# Mutating a minibinder against a nitroreductase family protein

Our target was a nitroreductase family protein from the TACK group.

Target sequence: MKLRDIARNRVSAREFSREEIDLGNVLYAIDVARHAPSGANQQPWRFIIVTDPKTKKKIRARCEEAEKRFHENPPENIRRFLLEKGITWRKPFLTDAYALILVFGRKTAPYWIQSVWLSIGYLILALEEVGLASLTYTPSDTSWVHEELGVPEEYVLQTIIPVGKPKHAASVKERIPLLDIIFCGRWGSPCVGLGPQNSGGE

Starting minibinder: NSNEFDSEEERQTLLDASMKNMRKAIEDAKEYGVPKKELDELFDEYVEELKGLRGISDIFNLAGEFEMKVEEMIEEVLAQ

Folding the sequences together gives this model.
Amino acid sequence: MKLRDIARNRVSAREFSREEIDLGNVLYAIDVARHAPSGANQQPWRFIIVTDPKTKKKIRARCEEAEKRFHENPPENIRRFLLEKGITWRKPFLTDAYALILVFGRKTAPYWIQSVWLSIGYLILALEEVGLASLTYTPSDTSWVHEELGVPEEYVLQTIIPVGKPKHAASVKERIPLLDIIFCGRWGSPCVGLGPQNSGGE
Amino acid sequence: NSNEFDSEEERQTLLDASMKNMRKAIEDAKEYGVPKKELDELFDEYVEELKGLRGISDIFNLAGEFEMKVEEMIEEVLAQ
Repeated sequence: MKLRDIARNRVSAREFSREEIDLGNVLYAIDVARHAPSGANQQPWRFIIVTDPKTKKKIRARCEEAEKRFHENPPENIRRFLLEKGITWRKPFLTDAYALILVFGRKTAPYWIQSVWLSIGYLILALEEVGLASLTYTPSDTSWVHEELGVPEEYVLQTIIPVGKPKHAASVKERIPLLDIIFCGRWGSPCVGLGPQNSGGE
Repeated sequence: NSNEFDSEEERQTLLDASMKNMRKAIEDAKEYGVPKKELDELFDEYVEELKGLRGISDIFNLAGEFEMKVEEMIEEVLAQ
């Protein structure tokens, strides 16, 4: 299967079956992710895999506590979206998914955010490759990780990735056409002549 | 204020969306085997209170509480 086929099929799943998954596939995906490039090769990413139901419940409770506070005064564009969809503070995927991957970055490393999110990109494609559904969920408040999970102060939680089997068949998301997101030479210049020069131009 | 609706139309929009989401939670719970009667009774109780609420946060909190109780019912069935 080609990488493009994996990327086309990957969708963010928010509803998971509670079925057990093969953690060997999670380890495979992290093994892929650790090969991402990083600033000065400092590899600032660290991962916590959580499958224990009590620990997942603690994580969910902390995330939902922060989501309740966020819901009290959201930014205006988010407020309208929440009202139109009736989206509550609950994040049941944090306990429905069999595993959580918590992804951390060492904030003292050069370009640590970019490096960690490159690794996350590798990770979510590798999860799709082995048939696991996933989501990147970034809580509105992540300060609790130091108390609850013993995370050192120099590491910052970047995202939580619920991993499991999808509850429903996922719909492929519409993508902006390829030629509408690329320009040749300058911003806005179309790439309609991608290939050998046909005439007159240099 | 972010907790106040701009209009009654906006309030009704949230009520309708919340009730739609609550009905979806019921249908999901039925798939796990939670009895319809218990789900319907819970829904009727919560919808009655929901319709009387005037604050945005109050509506969201009550809808979230409903979804949490439905989830607890599912967990009870799965634990059997």

Every structure and every change in binding here came from a computational model, and none was measured.

## N21->S and E67->A

Let's begin with a pair of binder mutations, N21->S and E67->A. In helix 1, N21 hydrogen-bonded to the backbone of target K85 and G86. In helix 3, E67 hydrogen-bonded to target T88 and lay against target R90, forming a salt bridge.

The prediction was that this variant might well bind far less avidly, and no reliable pose emerged. Serine may have been too short to reach the backbone, and alanine could not form a salt bridge, but we cannot apportion the blame. The starting sequence remained our working design.

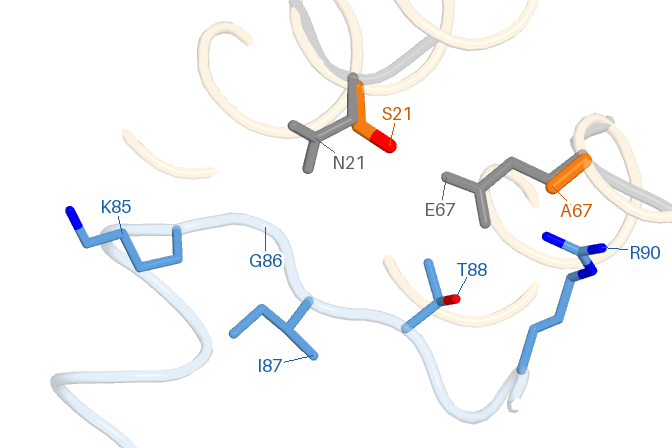
N21->S and E67->A, overlaid on the earlier pose, with old side chains gray, new ones orange, and target K85, G86, I87, T88 and R90 blue. These views use one predicted model apiece and draw its polar contacts as dashes; the text counts only contacts that most of the models share.

## G64->A

G64->A added a methyl group to binder helix 3, where glycine grazed target T88, W89 and R90.

When assessed, the variant was predicted to underperform the working design by a wide margin, and it was dropped. The model could not place it with confidence, so no new contacts explained why so small an addition cost so much in this sequence.

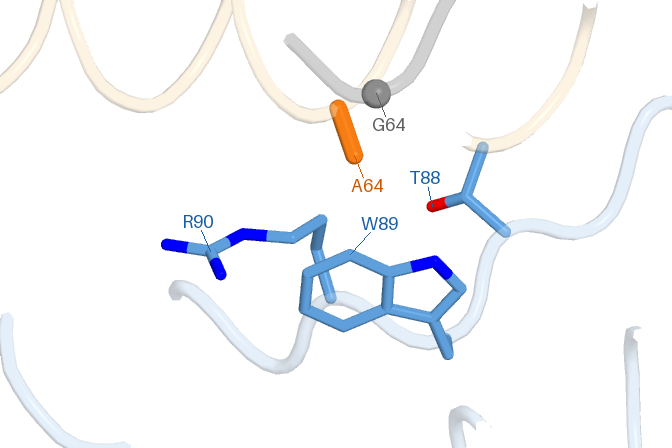
G64->A beside target T88, W89 and R90.

## F60->W and E67->R

This variant combined F60->W and E67->R in helix 3. Binder F60 nestled against target H71, L82, L83, G86, I87 and T88, while E67, you'll recall, engaged target T88 and R90.

The computed outcome for binding was a steep decline, with no dependable pose, and neither mutation was kept. Tryptophan may have been too bulky, and arginine may have been repelled by target R90. Either could have sufficed.

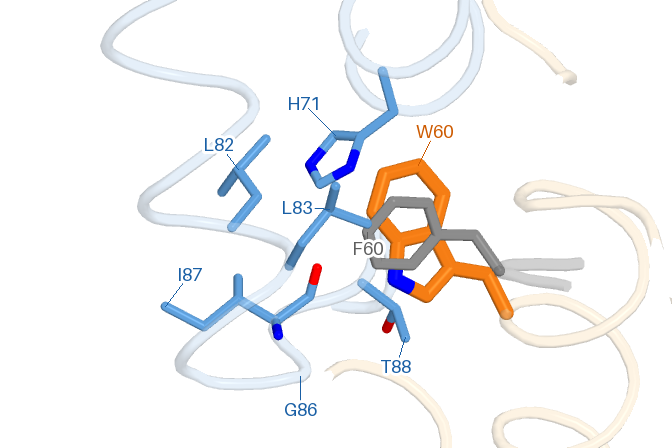
F60->W among target H71, L82, L83, G86, I87 and T88.

## N61->M

N61->M replaced a helix 3 asparagine that made only glancing contact with target W89.

Predicted affinity after the mutation was greatly reduced, and the pose became uncertain. You might expect methionine to suit a tryptophan neighbor, but perhaps this position called for a short, polar side chain. Asparagine stayed.

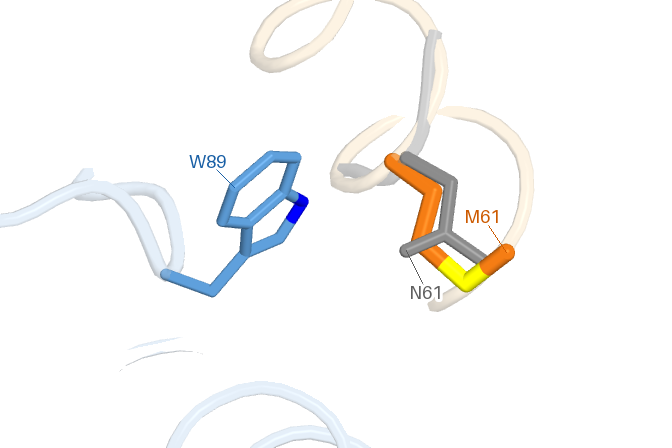
N61->M near target W89, overlaid on the earlier pose.

## F5->M and A63->Q

Next came F5->M with A63->Q. F5, in the binder's N-terminal loop, brushed target R79 and L83, and A63, in helix 3, just reached target T88.

Relative to the working design, the pair sharply weakened the modelled association and was discarded. Without a trustworthy pose, we can only suggest that the aromatic ring had steadied the loop, or that glutamine crowded its neighbors.

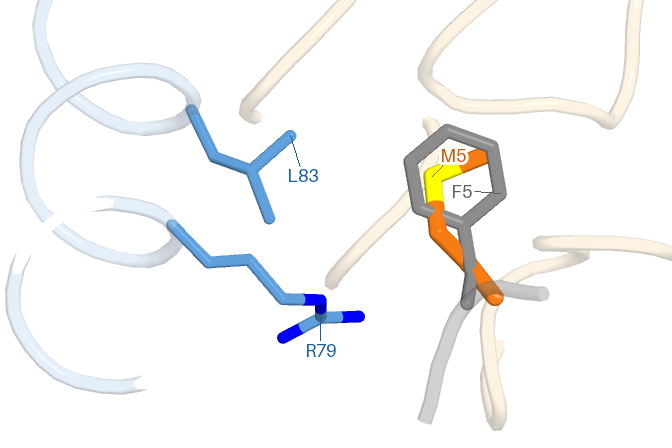
F5->M near target R79 and L83, overlaid on the earlier pose.

## E65->F

E65->F exchanged an acid for an aromatic ring at a helix 3 position with no consistent target contact.

Swapped into the working design, it was predicted to impair binding severely, so glutamate stayed. No clear pose emerged, and the contacts offered no explanation. Losing a charge may have affected the binder itself.

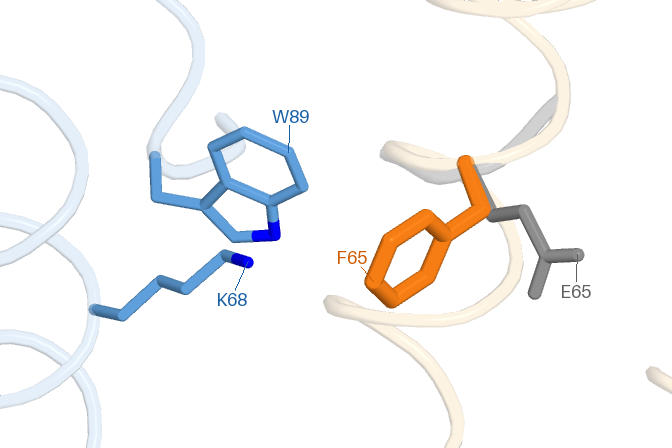
E65->F with target K68 and W89, overlaid on the earlier pose.

## Y32->F

Over in helix 1, Y32->F removed the hydroxyl from a tyrosine that lightly touched target K167.

By the model's estimate, this binder might well bind less avidly, though the drop was milder than the preceding ones. Its placement was uncertain. The hydroxyl possibly suited these charged surroundings better than a bare ring, and tyrosine was retained.

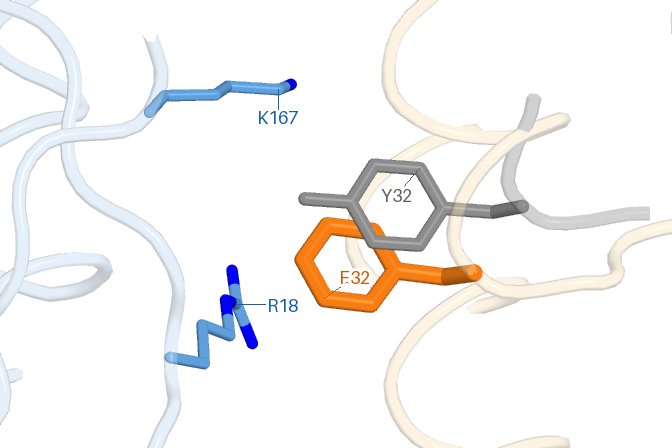
Y32->F near target R18 and K167.

## L78->I

L78->I moved a side-chain branch near the end of helix 3, where leucine skimmed target R18.

On assessment, the variant was predicted to perform about like the working design. Isoleucine skimmed the same arginine, and elsewhere binder T13 gained a contact with target E84, to no evident benefit. This position was probably too peripheral to distinguish two similar side chains. The working design kept leucine.

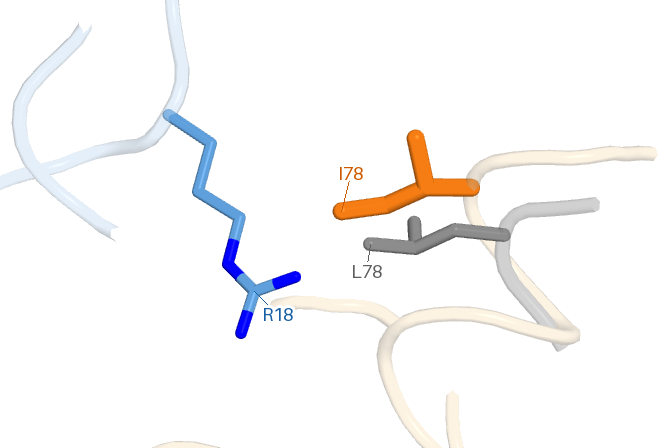
L78->I beside target R18.

## A63->S

A63->S added a hydroxyl to the helix 3 alanine that just reached target T88.

The predicted result was a large decline in binding, without a convincing pose, and alanine stayed. Serine favors helices less than alanine does and, like the earlier glutamine, is polar. A small nonpolar group may have mattered here for the binder's own packing.

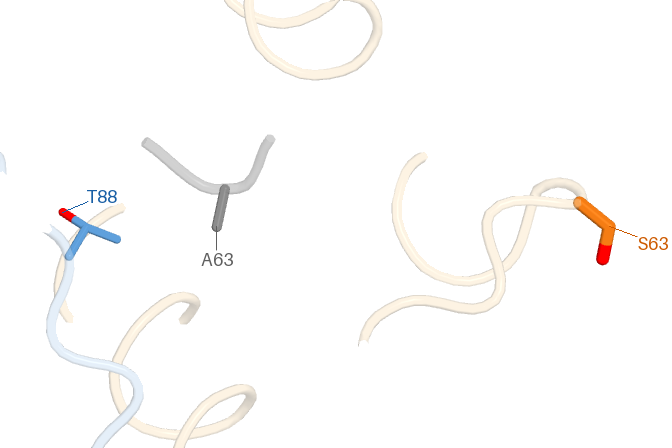
A63->S beside target T88, overlaid on the earlier pose.

## A17->W and G64->Q

A17->W and G64->Q enlarged two small binder residues. In helix 1, A17 rested against target K85, while G64 grazed target T88, W89 and R90.

Computed affinity afterward was much reduced, and the pair was set aside. The model found no reliable arrangement. Either larger side chain might have held the helices off the target, but neither was tested alone.

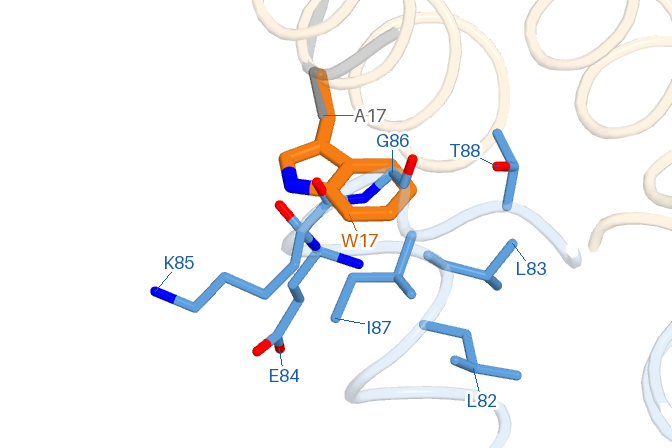
A17->W with target L82, L83, E84, K85, G86, I87 and T88, overlaid on the earlier pose.

## S57->Q

S57->Q lengthened a polar side chain early in helix 3, where serine had only faint contact with target E72.

Relative to the working design, this strengthened the predicted association. Glutamine hydrogen-bonded to the backbone of target H71 and leaned against target E72. Its extra length probably carried a polar group across a gap that serine could not span. This variant became the working design.

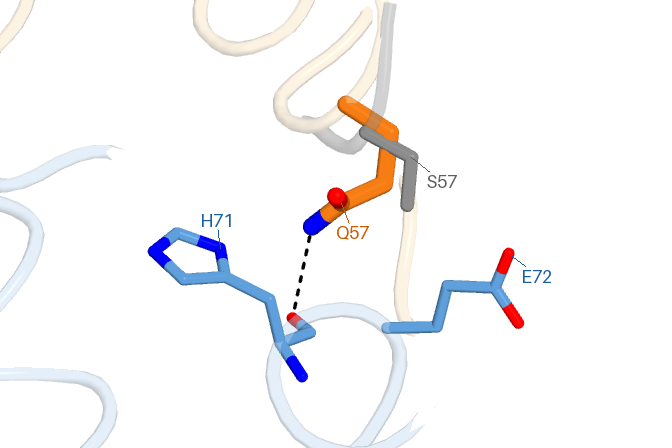
S57->Q beside target H71 and E72.

## N61->M with Q57 present

N61->M then came up again. In the updated working design, binder N61 made a hydrogen bond to target W89.

Introduced here, methionine greatly impaired modelled binding and left no secure pose. It could not reproduce the amide's hydrogen bonding, although that bond had not been evident when the mutation first fared poorly. A broader preference for a compact polar residue would fit both results. Asparagine stayed.

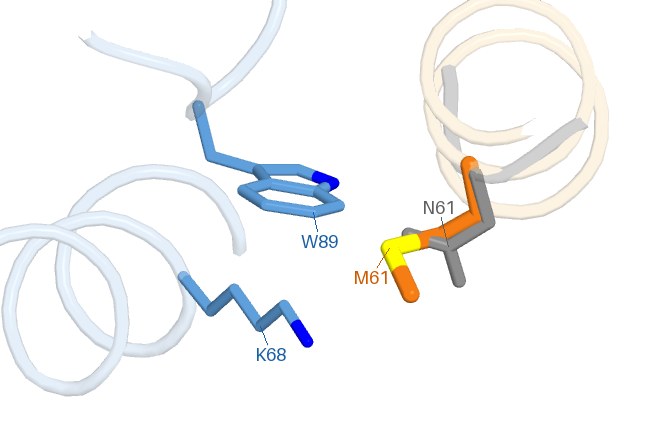
N61->M near target K68 and W89, overlaid on the earlier pose.

## F43->Y and G64->A

Now consider F43->Y together with G64->A. Binder F43, in helix 2, had no persistent target contact, and G64 only brushed target T88 and R90.

With both mutations, the model suggested, the binder might well bind more avidly, and both entered the working design. Y43 still had no regular partner on the target, but A64 sat against target T88, W89 and R90. Meanwhile, binder E67 lost its hydrogen bond to target T88.

It is tempting to credit the methyl group with filling a gap. But remember that G64->A alone had been far worse in the starting sequence. Its effect apparently depended on Q57, Y43 or both, and F43->Y was never isolated.

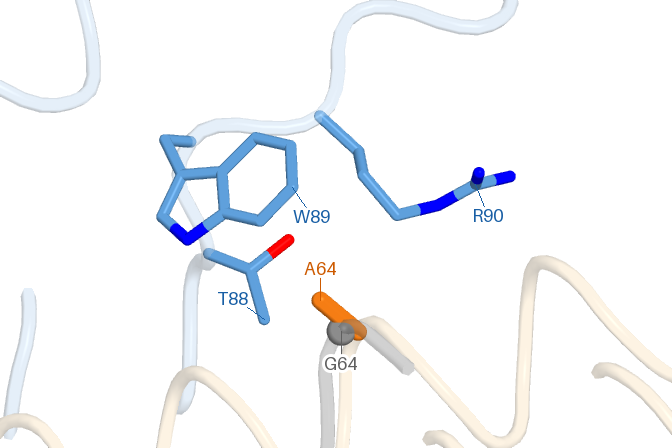
G64->A with target T88, W89 and R90.

## S2->M

S2->M changed the binder's N-terminal loop, where serine by then hydrogen-bonded to the backbone of target E72.

Once assessed, this variant outperformed the working design in predicted binding and replaced it. Methionine lay against target H71, E72, P74 and R79, and binder N1 gained a backbone hydrogen bond to target R79. Covering the proline and nearby side chains probably repaid the loss of serine's hydrogen bond.

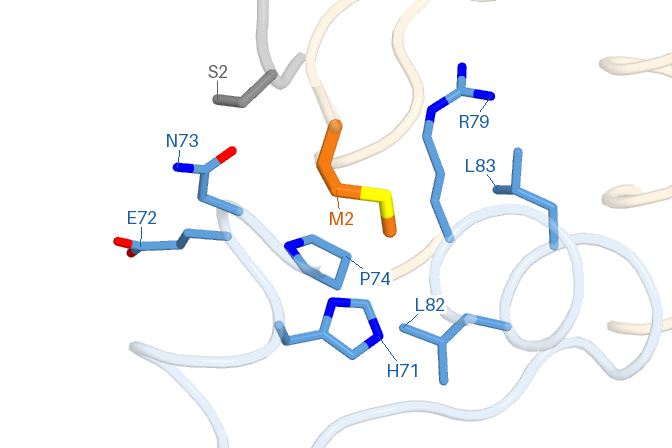
S2->M with target H71, E72, N73, P74, R79, L82 and L83.

## L14->K

L14->K put a charge into helix 1, where leucine had rested against target L83.

The expected outcome for binding was a major decline, with no well-defined pose. Lysine probably spoiled a hydrophobic contact and may have brought positive charge too near target R79. Leucine stayed.

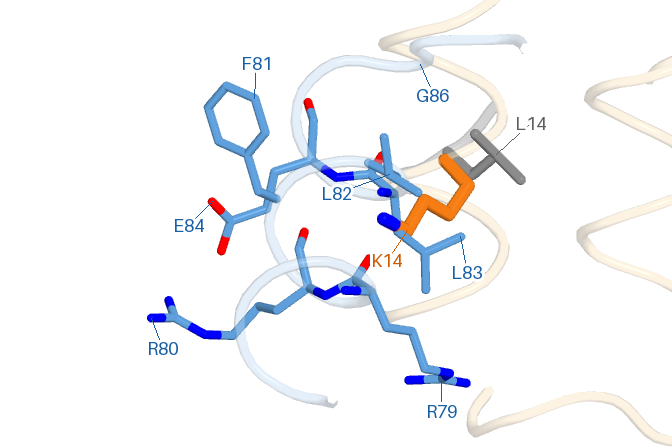
L14->K with target R79, R80, F81, L82, L83, E84 and G86, overlaid on the earlier pose.

## S2->M, F43->Y, S57->Q and G64->A together

The best design overall carried these four mutations. It was predicted to bind far better than the start, with a confidently modelled interface.

Final sequence: NMNEFDSEEERQTLLDASMKNMRKAIEDAKEYGVPKKELDELYDEYVEELKGLRGIQDIFNLAAEFEMKVEEMIEEVLAQ

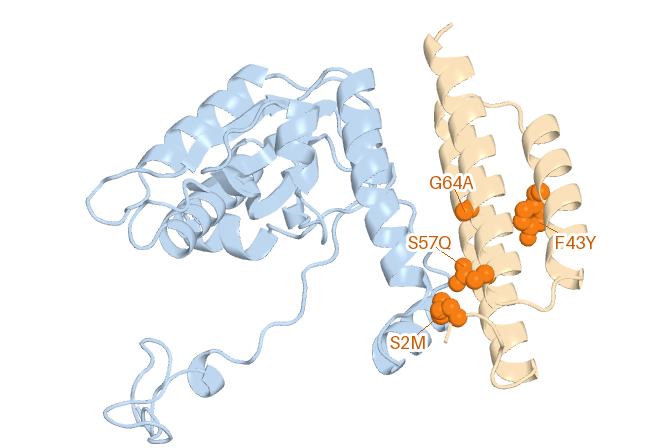
The whole final complex, with the target pale blue, the binder pale orange, and side chains that differ from the start as orange spheres.

So what did this target want? The predictions favored a nonpolar center covering target L82 through W89. Binder F60 spread across that stretch, L14 and I56 met target L83, and alanines at 17 and 64 fitted closely, though A64 was favored only alongside Q57 and Y43. Binder M2 extended the coverage toward target P74.

Around that center, they favored polar partners. Binder N21 bonded to the target's backbone, and glutamine was preferred to serine at 57, although its initial contacts were not evident in the final complex. Binder acids met the target's basic residues: D6 and E10 with R79, E67 with R90, E71 with R60 and R90, E75 with R18, and D28 with K167. Most of these pairs were never tested by mutation.

As for what to avoid in the binder, the predictions argued against lysine at 14, methionine at 61, serine at 63, and phenylalanine at 32 or 65. Larger residues at 17, 60 and 63, glutamine at 64, and replacing F5, N21 or E67 were also suspect, but only on the evidence of paired mutations.